Redesigning an antibody Fv against a GIY-YIG domain-containing protein, one design at a time

The target is a GIY-YIG domain-containing protein from Pseudomonadota: MTNLETDWWVYLVRCSDQSLYTGVTTDLVRRVDEHNGRQPGGARYTRARRPVALVWSERCNSRSEAQRQEAAVRRLSRRQKDRLIDHGDPGVSV
The binder is an antibody Fv, and this is its starting VH and VL: VH: QVQLQQSGPDVVRPGVSVKISCKGSGYTSRFKYMHWVKQSHAKSLEWIGVINLDNGDTKYNQKFKGKAAITVDKSSSTAYLELARLTSEDSAIYYCASSHKSYYMEYWGQGTSVTVSS VL: DIVLTQSPATLSVTPGDSVSLSCRASQTVEIFVHWYQQKSHESPRLLIKYTILLMSGIPSRFSGSGSGTDFTLSINSVETEDFGMYFCQQSYSSVLTFGAGTKLELK

The two are predicted to dock like this:
Amino acid sequence: MTNLETDWWVYLVRCSDQSLYTGVTTDLVRRVDEHNGRQPGGARYTRARRPVALVWSERCNSRSEAQRQEAAVRRLSRRQKDRLIDHGDPGVSV
Amino acid sequence: QVQLQQSGPDVVRPGVSVKISCKGSGYTSRFKYMHWVKQSHAKSLEWIGVINLDNGDTKYNQKFKGKAAITVDKSSSTAYLELARLTSEDSAIYYCASSHKSYYMEYWGQGTSVTVSS
Amino acid sequence: DIVLTQSPATLSVTPGDSVSLSCRASQTVEIFVHWYQQKSHESPRLLIKYTILLMSGIPSRFSGSGSGTDFTLSINSVETEDFGMYFCQQSYSSVLTFGAGTKLELK
């Protein structure tokens, strides 16, 4: 089965030193694997701070939206990022 | 394209119930939650509740407990809002709205007008 | 329930003006405010989520700001297509609530 539509994601990962890294991707699972060295790729920042865990994400409808939202998330204070993470998506069944 | 198609308008007498349908099409990641919202004559918006489309769990605004029932039929990708014991206060436009998170309403149906006429 | 108070109720402007729409919460909602536009005879449309995250297809003249109890939707250089109702909504509590809206109309 082939998925012909690509989702974009803006995300936060928590690194081993408790710092946060903001990024965009079309595939959250692959991107986290790249950051953790389970696949080639990743980023210089996270490579030095493995393991990392996905702690927040938001789906975007396009690459330009994801990049714009990535920039906005990066400008948030650490406390504001922590609140995004803590609030999460509890769903209706919390 | 993501689309939400609601059932047509209803004109009913007081004391009966109505059931509004909202049929979705599109990609699964965009239809995790379905909200229902009432827009009354005063144009105010009131959140009725939400259903998790995967497991059927619901959360209601306390104001609508006993009035509204939200259900889903996963095989037909259709959510339902049932309104019981209708009064003139229930006359409004009712919207379904979907999202991948339960916090906001990203895709909206066209609305269904319910008129309770004595 | 968390009450959201929007002001002004009506804002009359000329195209090209820059405007700000206010939303105040009865208690802190941190950054969990979302903004919607509703044009005449249309369904609401999500503009901004989490105070600042602009949705795809929404013009860059729209922006959001605020935290805690005070929130602003800004429109730089209003265009004729922007006229309509604007609602804020909070998701900090488990009961989602909307403001009563601000009508943006031609002067």
């Amino acid at each position: 089965m082939t998925n012909l539509e690509t989702d974009w994601w803006v995300y936060l990962v928590r690194c081993s030193d408790q710092s946060l890294y903001t990024g965009v991707t079309t595939d959250l699972v692959r991107r986290v694997d790249e950051h953790n060295g389970r696949q080639p790729g990743g980023a210089r920042y996270t490579r030095a701070r493995r393991p990392v865990a996905l702690v927040w994400s938001e789906r975007c409808n396009s690459r330009s939206e994801a990049q714009r939202q990535e920039a906005a998330v990066r400008r948030l204070s650490r406390r504001q990022k922590d609140r995004l993470i803590d609030h999460g998506d509890p769903g209706v069944s919390v | 394209q993501v689309q939400l198609q609601q059932s047509g308008p209803d004109v009913v007498r007081p004391g009966v119930s109505v059931k509004i349908s909202c049929k979705g099409s599109g990609y699964t990641s965009r239809f995790k939650y379905m909200h229902w919202v009432k827009q009354s004559h005063a144009k105010s918006l009131e959140w009725i509740g939400v259903i998790n489309l995967d497991n059927g769990d619901t959360k209601y605004n306390q104001k609508f407990k006993g009035k509204a029932a939200i259900t889903v039929d996963k095989s037909s990708s259709t959510a339902y809002l049932e309104l019981a014991r209708l009064t003139s206060e229930d006359s409004a436009i009712y919207y379904c709205a979907s999202s991948h998170k339960s916090y906001y309403m990203e895709y909206w149906g066209q609305g269904t007008s319910v008129t309770v006429s004595s | 329930d968390i009450v959201l108070t929007q002001s002004p109720a009506t804002l009359s402007v000329t195209p090209g003006d820059s405007v700000s729409l206010s939303c105040r919460a009865s208690q802190t909602v941190e950054i969990f405010v979302h903004w919607y536009q509703q044009k005449s005879h249309e369904s609401p449309r999500l503009l901004i989520k989490y105070t600042i995250l602009l949705m795809s297809g929404i013009p860059s003249r729209f922006s959001g700001s605020g935290s805690g109890t005070d929130f602003t939707l800004s429109i730089n250089s209003v265009e004729t297509e922007d006229f309509g109702m604007y609602f804020c909504q909070q998701s900090y509590s488990s009961v989602l609530t909307f403001g009563a809206g601000t009508k943006l109309e031609l002067k």
Everything reported below, structures and outcomes alike, was computed rather than measured in an assay, and residues are numbered sequentially along each chain as shown.

The first design paired VH Y27->F in CDR-H1 with VL L53->T in CDR-L2. In the start, VH Y27 made no lasting contact with the target, while VL L53 packed against Q69 on a target helix. The double variant's predicted binding fell far below that of the starting design, which remained the current lead. The predicted pose was too uncertain to read new contacts from. One plausible factor is that T is smaller and more polar than L, but the two substitutions were not separated.

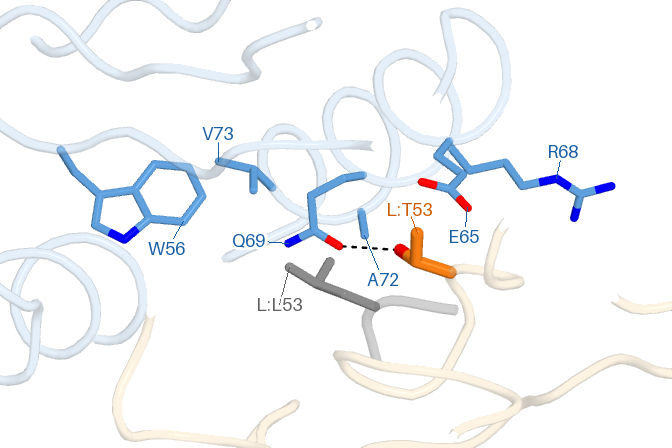
VL L53->T, with the old side chain in gray, the new one in orange and target residues including W56, Q69 and V73 in blue. Throughout, dashed lines are the polar contacts of just the one model drawn; the text follows the consensus of the predictions, so the two can differ.

The second design made two substitutions in CDR-H3, VH H100->D and VH Y107->S. H100 had packed on the target's R59 and hydrogen-bonded to its backbone, and Y107 had hydrogen-bonded to R59 and N61. Predicted affinity for the target decreased, so neither substitution was kept. D100 did form a salt bridge with R59, but S107 touched nothing, and the neighboring VH E106 lost its own salt bridge with R59. The likely problem is that one new charge pair did not make up for the contacts lost around it.

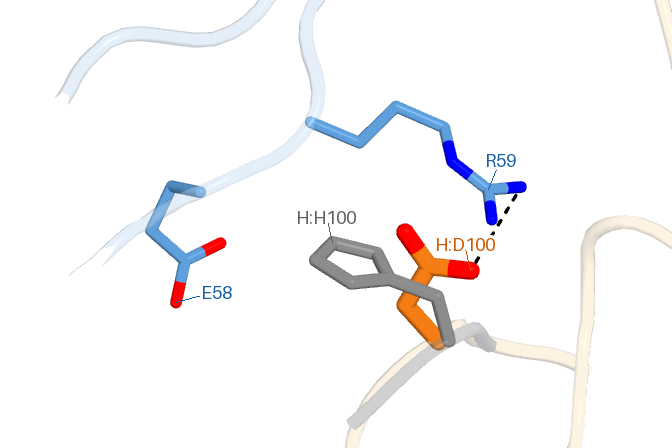
VH H100->D beside the target's E58 and R59.

Next came VH Y104->G in CDR-H3 with VL F32->L in CDR-L1. Y104 had packed on the target's E58 and hydrogen-bonded to it, and F32 had packed on L84 and H87. With both changes, the complex was predicted to be less stable, and the current lead stood. G104 made no lasting contact, and L32 kept H87 but lost L84. Having no side chain, G could not replace what Y had offered E58; how much the F32 change added is unknown.

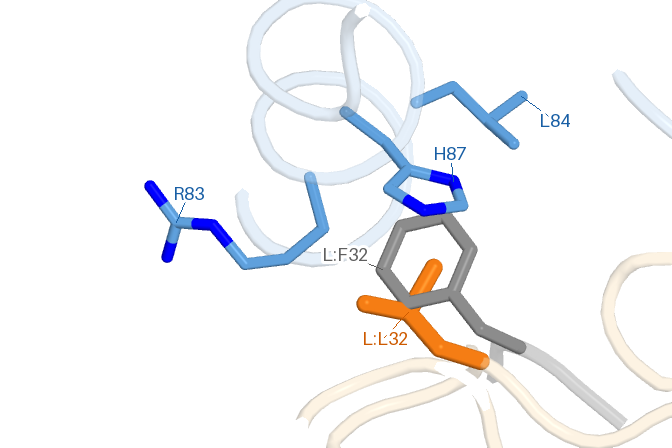
VL F32->L near the target's R83, L84 and H87.

The fourth design combined VH Y103->P in CDR-H3 with VL Y50->L in CDR-L2. Y103 had lain along the target loop H87-G88-D89-P90, packing on it and hydrogen-bonding to its backbone. Y50 had packed on E58 and L84 and hydrogen-bonded to E58. The verdict was reduced predicted binding, and both residues stayed Y in the current lead. P103 touched only P90, and L50 kept its packing but not its hydrogen bond. VH K101 also lost its contacts with S57 and E58. Both substitutions removed a polar aromatic side chain, which probably mattered.

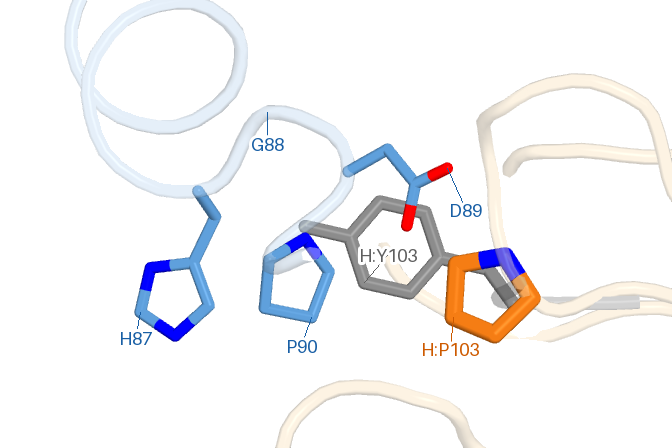
VH Y103->P at the target loop H87, G88, D89 and P90.

VH Y27->H, in CDR-H1, was then tried with VL E30->D in CDR-L1. Y27 had no lasting contact, while E30 packed on the target's R83 and formed a salt bridge with it. The model estimated that the pair did not change binding, and the current lead was left alone. H27 picked up packing on L4 and E5 and a hydrogen bond to the backbone of L4, and D30 kept both of its contacts with R83. D carries the same negative charge as E, which probably explains why that contact survived.

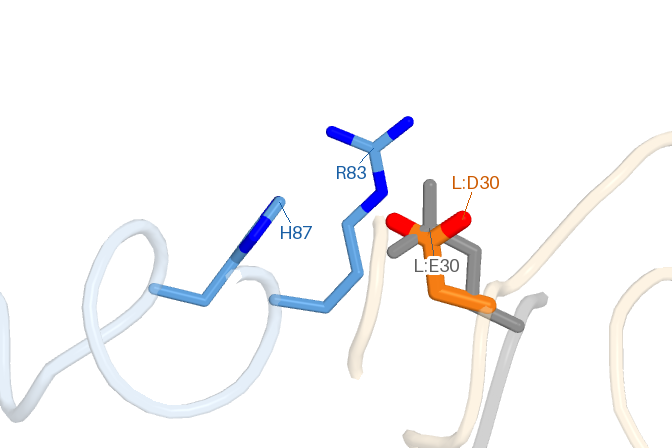
VL E30->D facing the target's R83 and H87.

The sixth design carried VH Y33->R in CDR-H1 and VH E106->D in CDR-H3. Y33 had packed on V92 in a target loop, and E106 had made a salt bridge with R59 and a hydrogen bond to N61. Together they seemed, by prediction, to hurt binding badly, and neither was carried forward. No contacts could be read with confidence. Placing a charged R where an aromatic ring had met nonpolar V92 may have been costly, though the shorter D106 could equally have contributed.

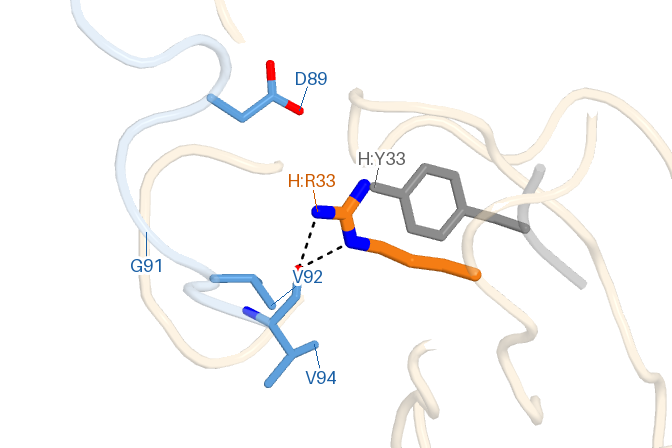
VH Y33->R near the target's D89, G91, V92 and V94.

VH S102->N in CDR-H3 was paired with VL Y50->N in CDR-L2. S102 had hydrogen-bonded to D89 through both its side chain and its backbone, and Y50 had its contacts with E58 and L84. This variant's predicted binding underperformed the current lead, which was retained. The pose shifted, N102 lost touch with the target, and N50 kept a hydrogen bond to E58 and packing on L84 but no longer packed on E58. Small, polar N cannot offer Y's aromatic surface, a likely part of the loss.

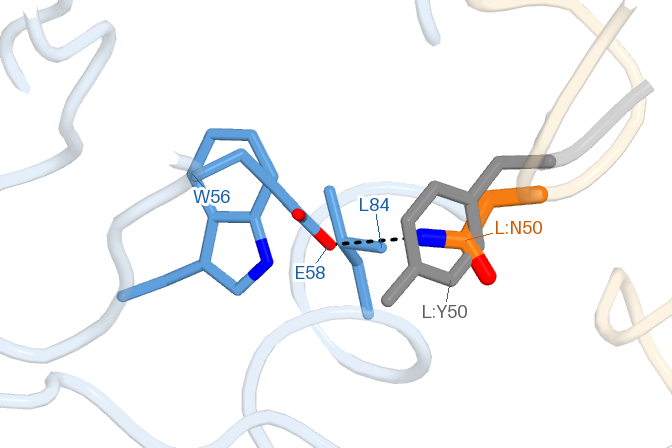
VL Y50->N with the target's W56, E58 and L84.

At the same CDR-H3 position, VH S102->K was tried with VL V29->E in CDR-L1. S102 had its D89 hydrogen bonds, and V29 made no lasting contact. Predicted affinity increased, and the current lead now carried K102 and E29. Neither new side chain settled on the target in the model. Nearby, VL E30 gained a backbone hydrogen bond to R83, VL F32 packed on R83, and VL Y50 reached W56, while VH Y33 lost V92 and VH Y103 lost D89 and P90. These contacts do not clearly explain the gain, nor show which substitution supplied it.

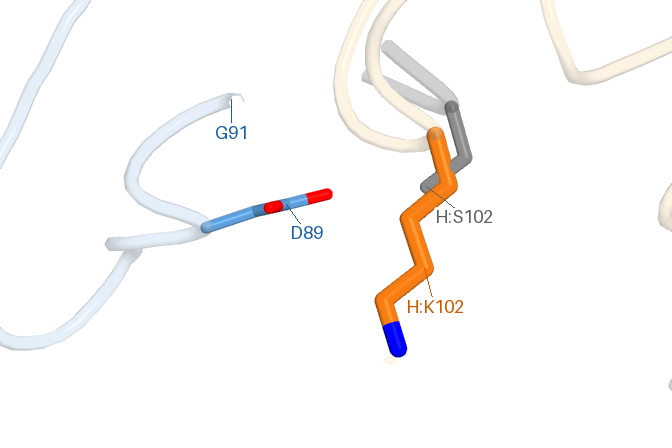
VH S102->K near the target's D89 and G91.

On this new lead, VH R30->D in CDR-H1 was joined with VL L53->Q in CDR-L2. R30 formed a salt bridge with the target's D7 while sitting near the like-charged R59, and L53 now packed on W56, Q69 and V73. The complex was predicted to be far less stable, so R30 and L53 stayed. The pose was again too uncertain for contacts to be read. D30 would set a negative charge against D7's own, a plausible penalty, but polar Q53 was changed at the same time.

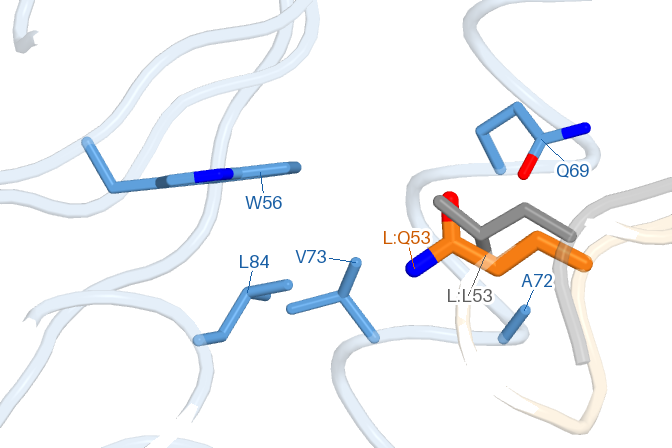
VL L53->Q among the target's W56, Q69, A72, V73 and L84.

The tenth design held two VL substitutions, F32->D in CDR-L1 and K49->L in the framework. F32 packed on Q80, R83 and L84 of the target, and K49 packed on E58 and made a salt bridge with it. The verdict was reduced predicted binding, leaving the lead unchanged. D32 gained a salt bridge with R83 and a hydrogen bond to H87, while L49 still packed on E58 but could not pair with its charge. The pose also shifted. Losing K49's positive charge opposite E58 is a likely contributor.

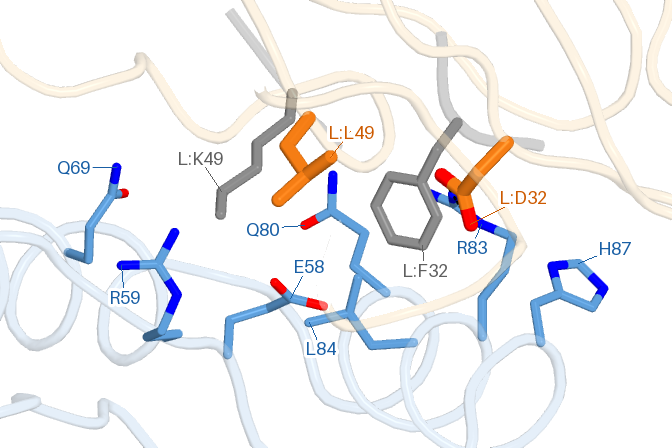
VL F32->D and K49->L near target residues including E58, R83, L84 and H87.

VH K32->Y in CDR-H1 came with VL Y92->R in CDR-L3. K32 only grazed the target's D89, while Y92 packed on H87. The model estimated that the pair diminished binding, and the lead kept K32 and Y92. Neither Y32 nor R92 held a lasting contact. Other binder residues gained some, including VL F32 packing on H87, but VL E30 lost its backbone hydrogen bond to R83. R has no aromatic ring to set against H87, which may be part of the reason.

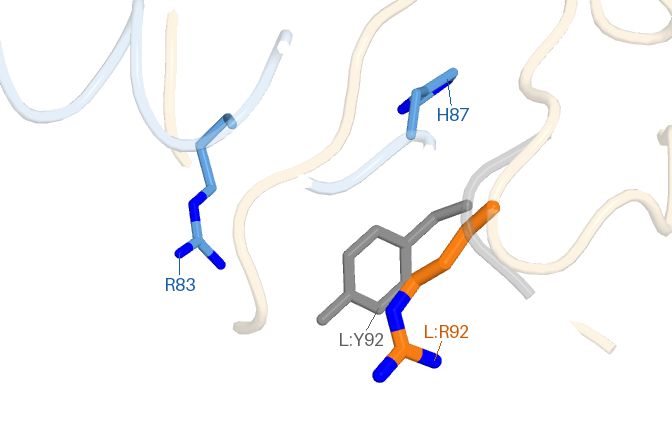
VL Y92->R beside the target's R83 and H87.

VH D54->E in CDR-H2 and VH H100->Y in CDR-H3 followed. D54 had no lasting contact, and in this lead H100 packed on W9, a target strand residue. By prediction, the pair seemed not to matter for binding, and the lead was not updated. E54 still touched nothing. Y100 kept W9, added packing on R59 and G91, and hydrogen-bonded to the backbone of G91. Both H and Y are aromatic, which may be why the swap was tolerated, although the extra contacts brought no predicted gain.

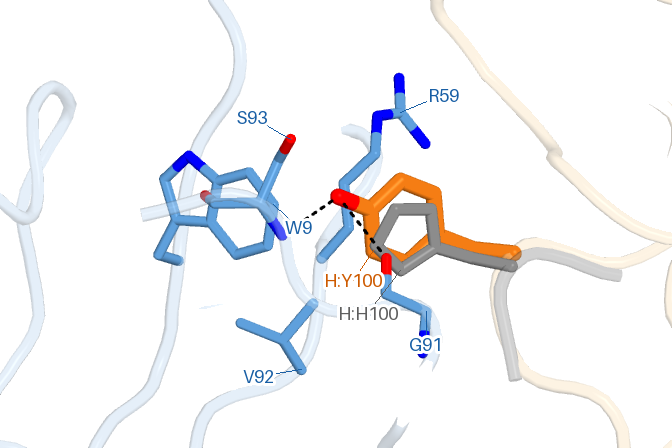
VH H100->Y near target residues including W9, R59 and G91.

VH Y103->G in CDR-H3 was combined with VL S91->T in CDR-L3. Y103 packed on H87 and hydrogen-bonded to its backbone, while S91 merely brushed H87. The variant's predicted binding underperformed the current lead, which kept both original residues. T91 gained a backbone hydrogen bond to H87, but G103 touched nothing, and VL K49 and Y50 lost packing on E58 and W56. The loss of Y103's whole side chain is the simplest explanation.

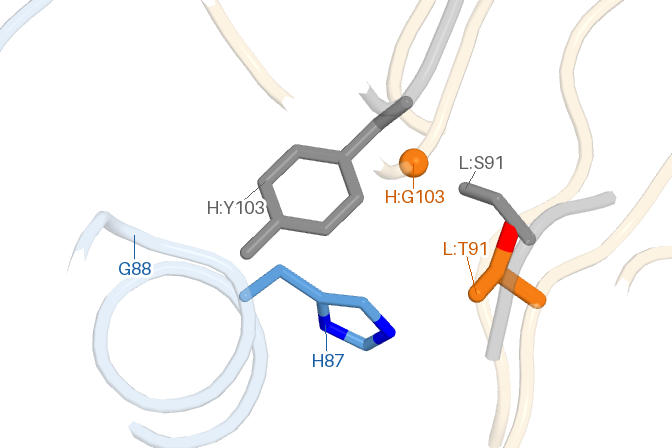
VH Y103->G and VL S91->T at the target's H87 and G88.

VH H100->Y then returned, this time with VL L53->W in CDR-L2. H100 packed on W9, and L53 on W56, Q69 and V73. Predicted affinity increased, and Y100 and W53 joined the lead. Y100 still packed on W9, while W53 spread over V10, E58, C60, Q69 and V73. The pose shifted, bringing VL S93 into a backbone-to-backbone hydrogen bond with H87, although VH K101 lost its salt bridge with E58. Since H100->Y had been neutral alongside D54->E, the larger aromatic surface of W53 is the likelier source of the gain, though not a proven one.

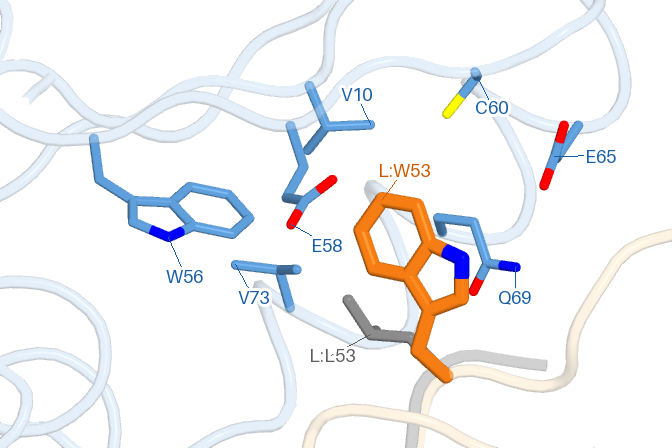
VL L53->W among target residues including V10, W56, E58, C60, Q69 and V73.

The next design tested VH Y103->W in CDR-H3 with VL E29->Y in CDR-L1. Y103 now packed on H87, and E29 had come to form a salt bridge with R83 on a target helix. The complex was predicted to be far less stable, and neither change was adopted. W103 packed on H87 and even hydrogen-bonded to its backbone, but Y29 made no lasting contact. The pose shifted, and VL Y92 and S93 lost their contacts with G88 and H87. Removing E29's charge opposite R83 may have hurt, but W103's share cannot be ruled out.

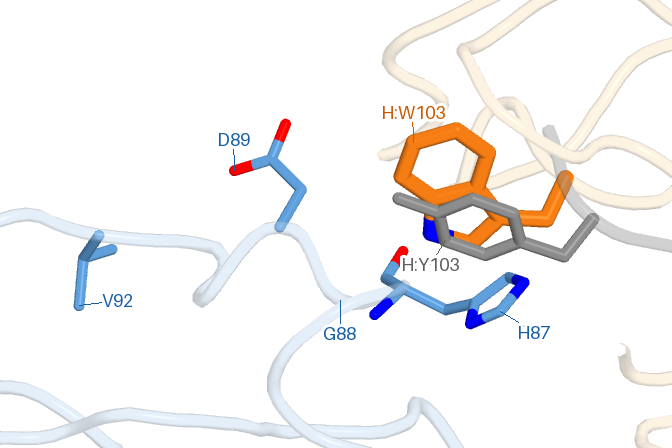
VH Y103->W near the target's H87, G88, D89 and V92.

Two CDR-L3 substitutions came next, VL S91->I and VL S94->N. S91 still only brushed H87, and S94 hydrogen-bonded to D89. The verdict was strongly reduced predicted binding, and both stayed S. I91 touched H87 no more than before, and N94 lost D89. In the shifted pose, VH Y104 no longer packed on E58, and VL E29 swapped its salt bridge with R83 for a backbone hydrogen bond. The lost contacts fit the direction of the result, but do not fully account for its size.

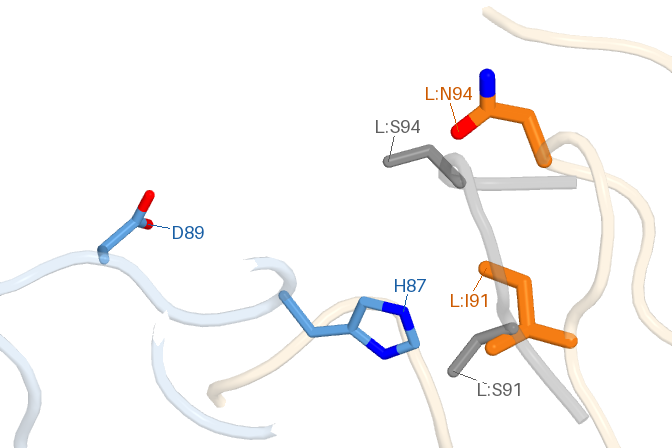
VL S91->I and S94->N by the target's H87 and D89.

VH K102->H in CDR-H3 was tried with VL K49->R in the framework. K102 only skimmed D89, and K49 held its salt bridge with E58. The model estimated that the pair greatly diminished binding, so both K residues remained. Yet H102 packed on D89 and P90, and R49 formed salt bridges with both E58 and E65. The pose shifted as well, with VL F32 losing L76 and Q80 and VH K101 losing its packing on E58. The richer local contacts do not explain the drop.

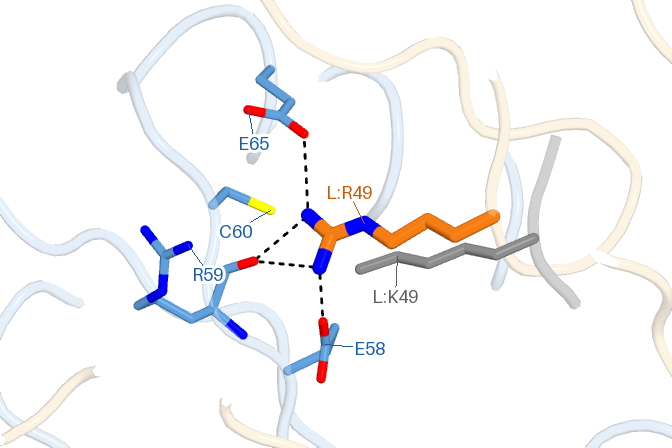
VL K49->R near the target's E58, R59, C60 and E65.

VL F32->H in CDR-L1 was paired with VL S93->N in CDR-L3. F32 packed on L76, Q80, R83 and L84, while S93 shared a backbone-to-backbone hydrogen bond with H87 and made another to the backbone of G88. Together they seemed, by prediction, to help binding, and both entered the lead. H32 kept all four packing contacts and added a hydrogen bond to the backbone of Q80, while N93 kept only the bond to H87. H is aromatic like F but also polar, which may suit this spot, though N93's part is unknown.

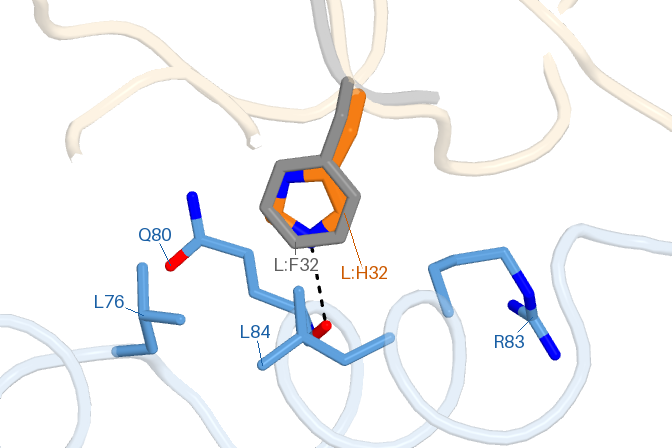
VL F32->H packed among the target's L76, Q80, R83 and L84.

That lead is the best design overall, predicted to bind far better than the start. It carries VH H100->Y and S102->K, and VL V29->E, F32->H, L53->W and S93->N: VH: QVQLQQSGPDVVRPGVSVKISCKGSGYTSRFKYMHWVKQSHAKSLEWIGVINLDNGDTKYNQKFKGKAAITVDKSSSTAYLELARLTSEDSAIYYCASSYKKYYMEYWGQGTSVTVSS VL: DIVLTQSPATLSVTPGDSVSLSCRASQTEEIHVHWYQQKSHESPRLLIKYTIWLMSGIPSRFSGSGSGTDFTLSINSVETEDFGMYFCQQSYNSVLTFGAGTKLELK

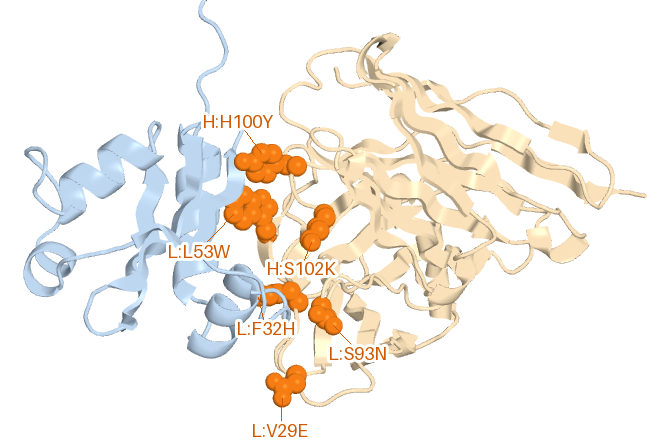
The whole final complex, with the target in pale blue, the binder in pale orange and the side chains that differ from the start as orange spheres.

What does this target want from a binder? The predictions favor a large aromatic side chain at VL 53, where W covers V10, W56, E58, C60, Q69 and V73; designs with the smaller or more polar T and Q there did far worse, though each had a partner change. At VL 32, facing L76, Q80, R83 and L84, they favor an aromatic, with H ahead of F and designs carrying L or D behind.

Around the target's E58, keep Y at VL 50 and VH 104 and K at VL 49. Even K49->R sat in a much weaker design, so charge alone may not be enough. Keep Y at VH 103 against H87, since designs with P, G or W there all lost ground, and Y at VL 92. VH R30 suits D7, and an acidic residue at VL 30 suits R83, with E and D looking interchangeable. VH 100 accepts H or Y against W9, while D came with a loss. K at VH 102 was part of a gain that its contacts do not explain.

Above all, avoid trading aromatic surface for small or flexible side chains, and avoid reversing a charge that already faces its opposite. Because most substitutions were tested in pairs, these are leanings rather than rules.